# Mutating a minibinder against a bacterial COQ10 START domain protein

The binder covers a stretch of β-sheet and adjoining loops on a bacterial coenzyme Q-binding protein, the COQ10 START domain-containing protein. This surface mixes hydrophobic side chains with arginines and polar groups, and the 93-residue minibinder meets it with helices 1 and 3.

Target sequence: MKVYELNVTHQIDAPLDKVFDFFSKPENLSEITPAKLGFNILTPSPIKMEKGTLIDYTIKLAGIPLRWRSLITEYDPPKKFVDEQLNGPYSYWHHTHSFRAVNSGVEMNDVVRYAIPMGIIGRFMHAIWIKRDLNKIFNHRKQVIDNLLAAENK

Starting binder: GVPEMRDVELKIHKAMFEIVEYLENGDLEKAYERIEELEELVKEAKKVVKKMKKNPEEAEEYKYALEAYNYAKRMLKEFRKELAEKVKEAAAQ

All structures and outcomes here come from comparing computed models, and none is measured. Each mutant is built on the current lead, the best design so far, and judged against it. Target residues are labelled as such; all others are the binder's.

## R74Q

Predicted affinity falls sharply with R74Q. R74, on helix 3, only grazes target S91, yet with glutamine there the binder cannot be placed reliably. So light a contact does not explain the loss.

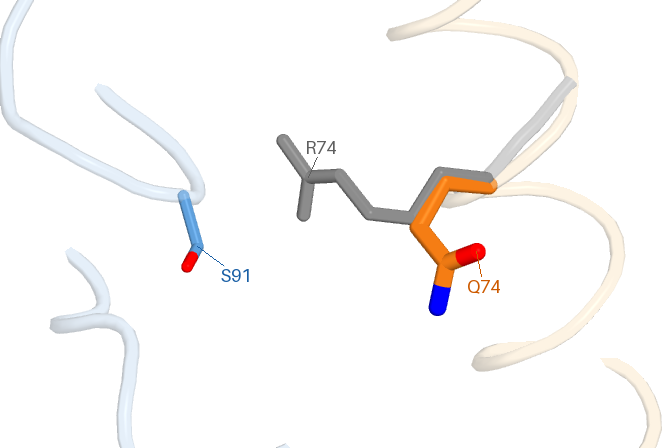
R74Q beside target S91, with the old side chain gray, the new one orange and target residues blue, as in all close-ups. Throughout, dashed lines are the polar contacts of just the one model drawn; some don't hold up in repeat predictions, and the text doesn't count them.

## E82D

E82D makes the modelled interaction stronger. The helix 3 glutamate only brushes target M1, whereas aspartate hydrogen-bonds to its backbone. The shorter side chain probably holds the carboxylate at a better distance. This mutant becomes the current lead.

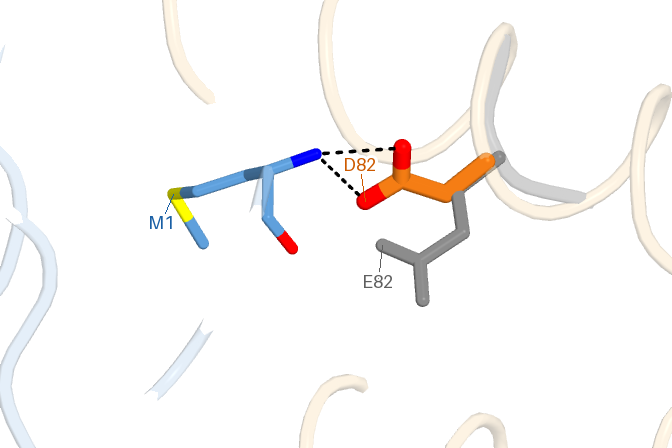
E82D with target M1.

## E61I and Y64F

Together, these helix 3 mutations leave the prediction essentially level. Position 61 gives up its salt bridge to target R69. F64 lacks the hydroxyl for a hydrogen bond to target R67, and lies against target L42 and R67 instead of R67 and R69. The binder repositions, trading contacts around target G52 for others, including a bridge from E9 to target R69, which may compensate. Neither mutation is kept.

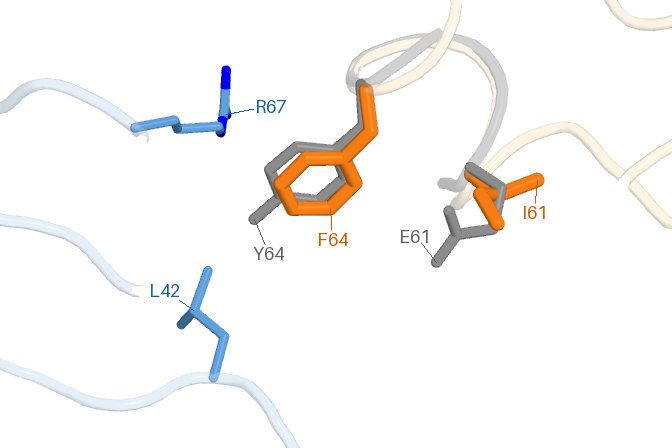
Y64F and E61I with target L42 and R67, the old binder laid onto the new pose.

## D82K

D82K brings a large predicted loss. Lysine replaces the carboxylate that bonds to the backbone of target M1, and no dependable binding mode emerges. A long, positive side chain seems a poor partner for the target's N-terminus.

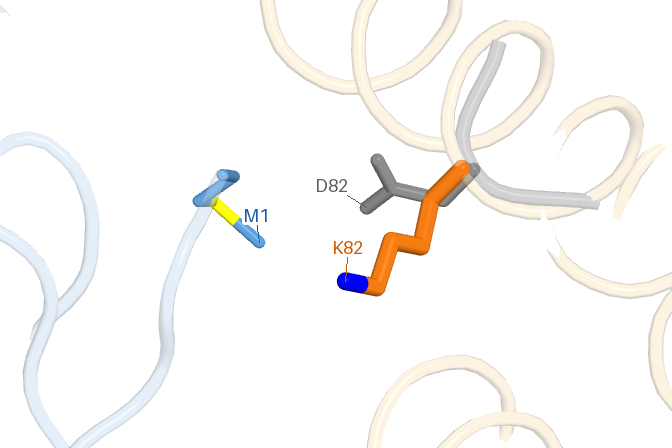
D82K with target M1.

## A68G

The modelled interface is about as good with A68G as without it. The helix 3 alanine lightly touches target L86, and glycine makes no lasting contact, so the methyl group appears to add little here. Alanine stays.

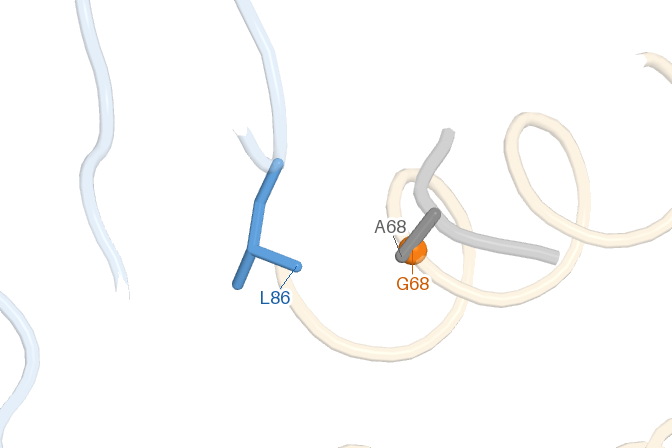
A68G near target L86.

## F17L, Y71T and M75F

This triple mutant comes out far behind in the prediction, with no trustworthy placement. In the lead, F17 on helix 1 rests on target H94. On helix 3, Y71 hydrogen-bonds to the backbone of target S91, and M75 lies against target M1 and Y92. Two rings disappear and another arrives, and their effects cannot be separated.

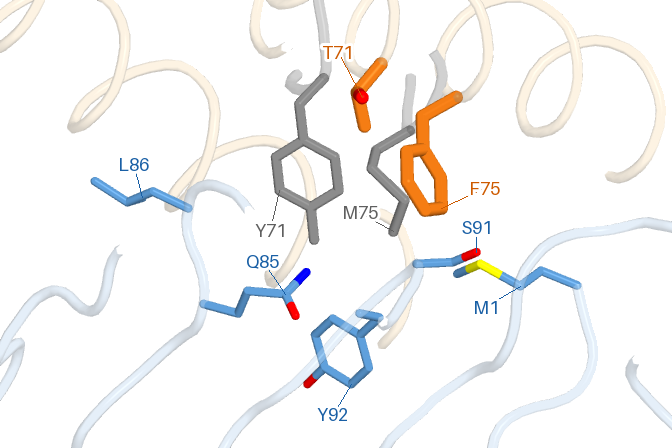
M75F and Y71T with target M1, Q85, L86, S91 and Y92.

## L10F and V20I

With these helix 1 mutations, the modelled interaction gets weaker. L10 nestles among target K51, G52, L71 and T73; phenylalanine loses target L71, and R6 stops leaning on target G52. I20 touches target V3 and Y92, just as valine does. The contact changes suggest an ill-fitting ring at 10, though that mutation is not tested alone.

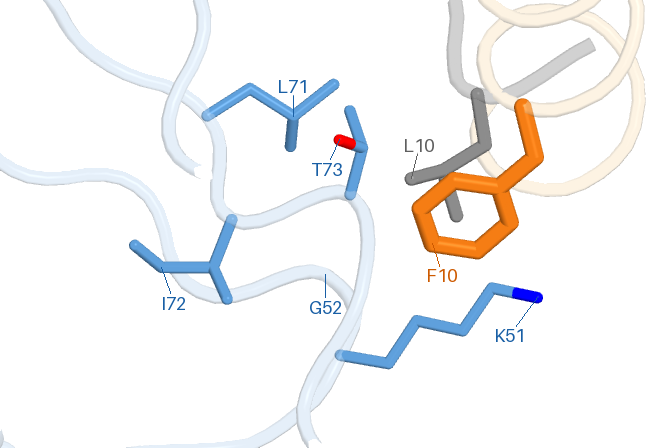
L10F with target K51, G52, L71, I72 and T73.

## Y64F

On its own, Y64F lowers predicted affinity. The ring stays against target R67 but loses the hydrogen bond to it and the contact with target R69. Helix 1 contacts rearrange as they do with E61I and Y64F together. The hydroxyl thus seems useful in this lead, and the pair's level result suggests that E61I offsets its removal.

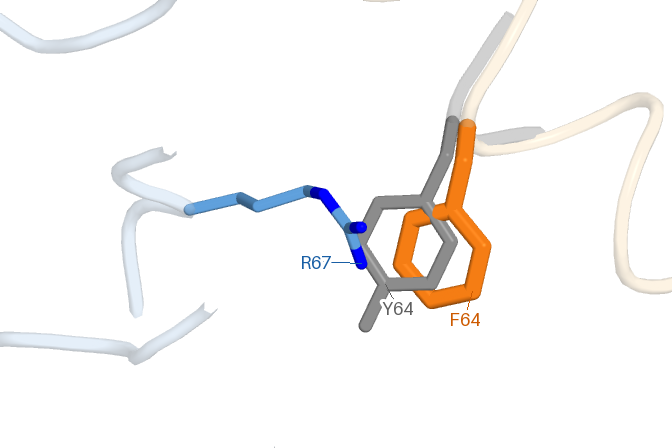
Y64F with target R67, the old binder laid onto the new pose.

## R6D and E9R

The modelled interface deteriorates badly with this helix 1 charge swap. R6 hydrogen-bonds to the backbone of target G52 and lies against target G52 and L54, while aspartate holds on to nothing. R9 settles against target L54, L71 and L86, but the E61 bridge to target R69 and the Y64 bond to target R67 vanish. Either mutation could be responsible.

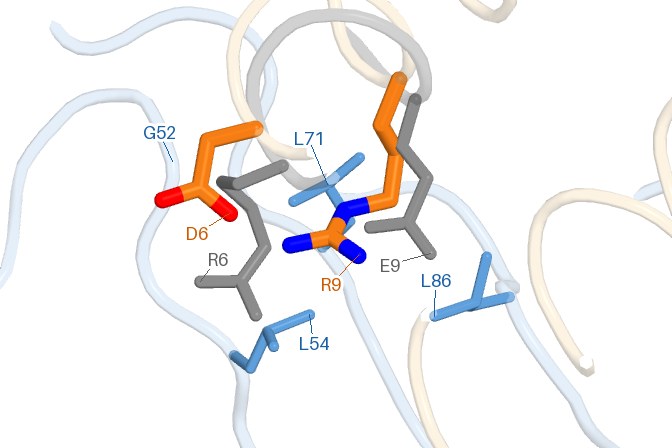
E9R and R6D with target G52, L54, L71 and L86.

## R6K

R6K produces a steep predicted loss. Lysine keeps the charge and still touches target G52, but loses the backbone hydrogen bond and the contact with target L54. Charge alone is evidently not enough; arginine's reach and flat guanidinium group probably suit this spot.

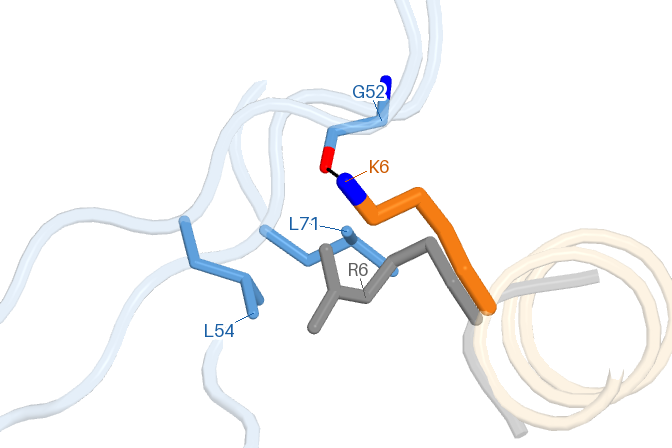
R6K with target G52, L54 and L71.

## E9Q, V20I and E78Q

Predicted affinity rises with these three mutations. On helix 3, Q78 sits against target M1, which glutamate only skims. Q9 stays at the fringe of target L71 and L86, and I20 keeps target V3 and Y92. H13 gains target L71 and T73, and E67 replaces E61 as the partner of target R69, while E21 loses target R113 and Y64 its bond to target R67. Neutral amides may sit more comfortably beside hydrophobic residues than carboxylates do. All three mutations enter the current lead.

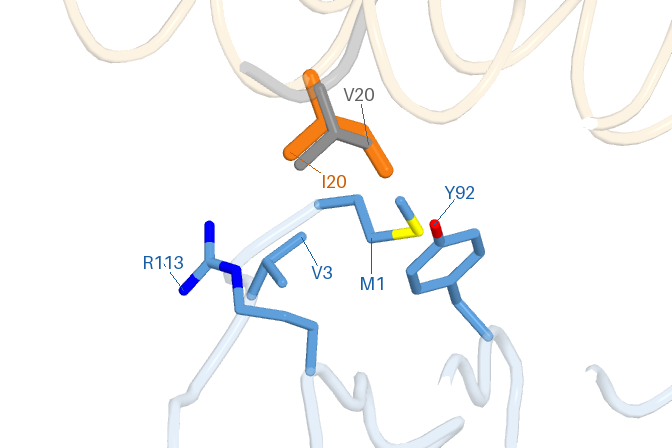
V20I with target M1, V3, Y92 and R113.

## F17M, I20V and Y64Q

Here the modelled interaction becomes much weaker. M17 touches target Y92 instead of H94, V20 loses target V3, and Q64 exchanges tyrosine's packing against target L54 and R69 for contact with target R67 and a hydrogen bond to R69. The binder moves, and R6 lets go of target G52. New hydrogen bonds from Q9 apparently cannot make up for the lost packing.

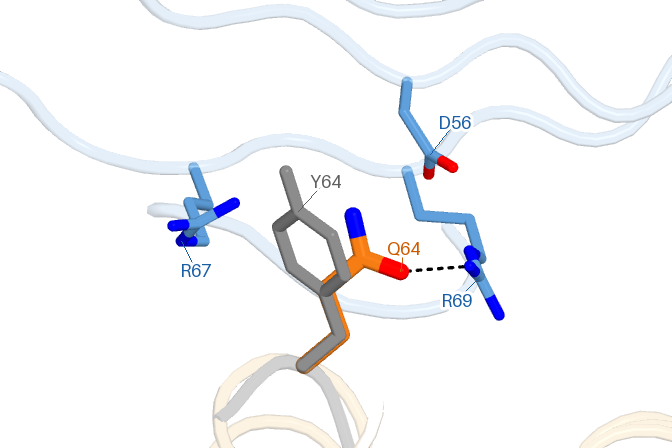
Y64Q with target D56, R67 and R69, the old binder laid onto the new pose.

## I20V and Q78E

Reverting these two positions gives a predicted loss. Valine still reaches target V3 and Y92, but glutamate draws back from target M1. The E67 bridge to target R69 and an R74 bond to the backbone of target S91 go, although E21 and Y71 regain their earlier bonds. I20, Q78 or both therefore seem to contribute to the lead's advantage.

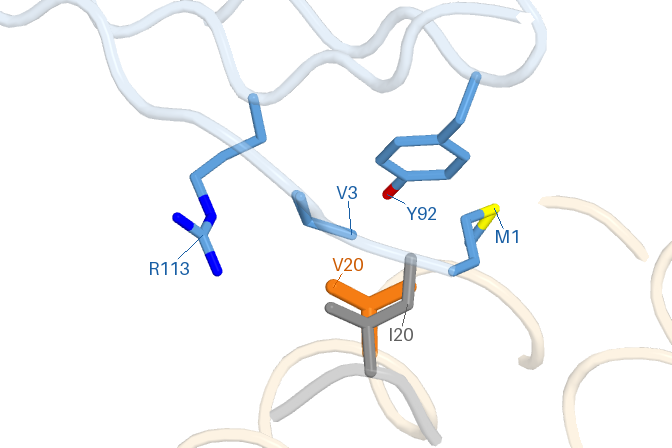
I20V with target M1, V3, Y92 and R113.

## I20M and E24L

This helix 1 pair falls behind in the prediction. Methionine keeps isoleucine's contacts with target V3 and Y92, but leucine cannot form the E24 salt bridge to target R113. E21 takes up that arginine, perhaps an incomplete substitute, though the more flexible methionine could also carry a cost.

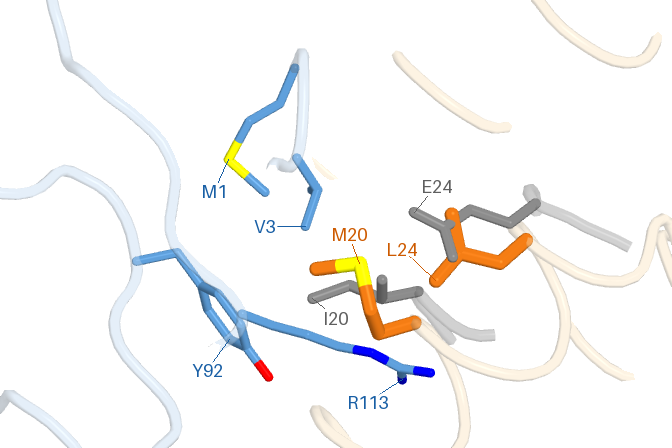
I20M and E24L with target M1, V3, Y92 and R113.

## Y71L and M75I

The modelled interface improves with these helix 3 mutations. Tyrosine at 71 lies against target L86, whereas leucine meets target S91. I75 gives up methionine's contacts with target M1 and Y92 and just reaches S91. Meanwhile Q9 gains target L86, M16 target Y92 and I20 target M1, although R6 loses target L54 and its hydrogen bond to target G52. The compact side chains may let helix 1 settle closer at this end. Both are carried into the current lead.

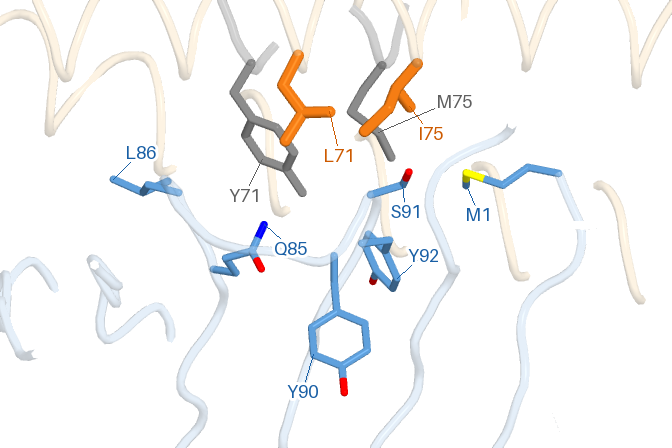
Y71L and M75I with target M1, Q85, L86, Y90, S91 and Y92.

## R6N, L10Y and I75Y

Predicted affinity drops heavily, and this mutant has no credible docked arrangement. It shortens R6, which rests on target G52, and puts large rings at position 10, among target K51, G52, L71 and T73, and at position 75, near target S91. Crowding is plausible, but no single mutation can be blamed.

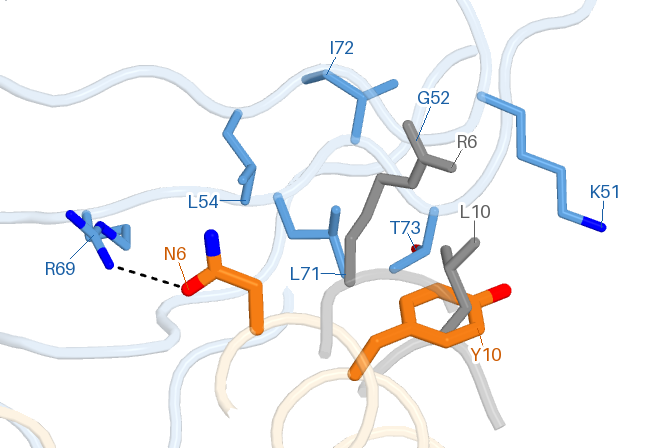
L10Y and R6N with target K51, G52, L54, R69, L71, I72 and T73.

## L71Y, I75M and Q78K

This combination weakens the modelled interaction. Y71 makes only glancing contacts, M75 returns to target M1 and Y92, and K78 loses glutamine's close fit with target M1. R6 recovers its hydrogen bond, but the recent gains at Q9, M16 and I20 disappear. That fits a preference for compact residues at 71 and 75, though the lysine may share the blame.

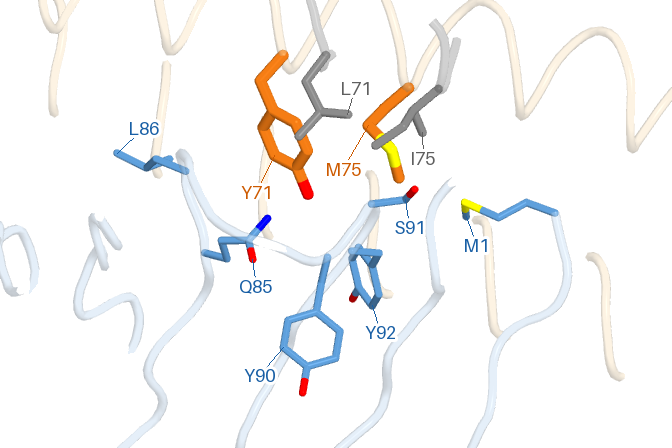
L71Y and I75M with target M1, Q85, L86, Y90, S91 and Y92.

## I20E, E61Y and E67R

The result is a large predicted loss, with the binder's position left uncertain. I20E puts a charge against target M1, V3 and Y92. E61Y removes a salt bridge to target R69, and E67R replaces the hydrogen-bond partner of target N87 with a positive residue near that arginine. Any of these could hurt.

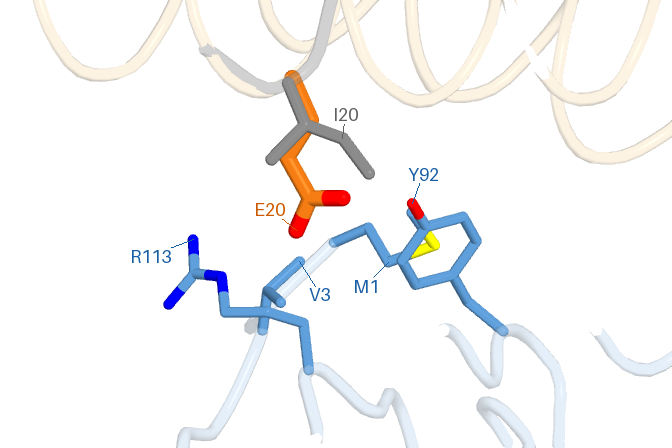
I20E with target M1, V3, Y92 and R113, the mutant laid onto the earlier design's pose.

## The final design

The best design carries E9Q, V20I, Y71L, M75I, E78Q and E82D. It comes out far ahead of the start in the prediction, and its interface is modelled with confidence.

Final binder: GVPEMRDVQLKIHKAMFEIIEYLENGDLEKAYERIEELEELVKEAKKVVKKMKKNPEEAEEYKYALEAYNLAKRILKQFRKDLAEKVKEAAAQ

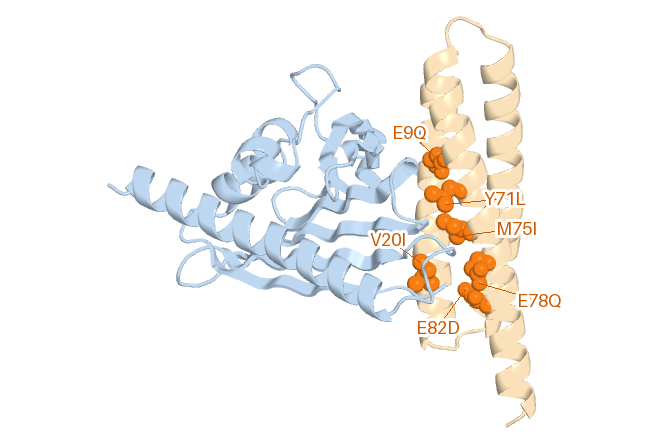
The final complex, with the target pale blue, the binder pale orange and side chains that differ from the start as orange spheres.

## What this target wants

On helix 1, the predictions favor arginine at 6 beside target G52, even though its hydrogen bond proves dispensable, and leucine at 10 against target K51, G52, L71 and T73. H13 bonds to target E84, F17 rests on target H94, and E24 pairs with target R113. Position 20 appears to suit a branched hydrophobic residue facing target M1, V3 and Y92.

On helix 3, they favor tyrosine at 64 against target R67 and R69, with E60 and E61 bridging to those arginines and E67 bonding to target N87. Compact aliphatic residues do well together at 71 and 75, and R74 matters for reasons its contacts leave unclear. Around target M1, the best model uses Q78, F79 and the short carboxylate of D82.

The clearest things to avoid, each a large predicted loss alone, are lysine at 6 or 82 and glutamine at 74. Phenylalanine alone at 64 costs less. Aromatic rings at 10 or 75, loss of the ring at 17 and a charge at 20 also look unfavorable, but that evidence comes only from combined mutations.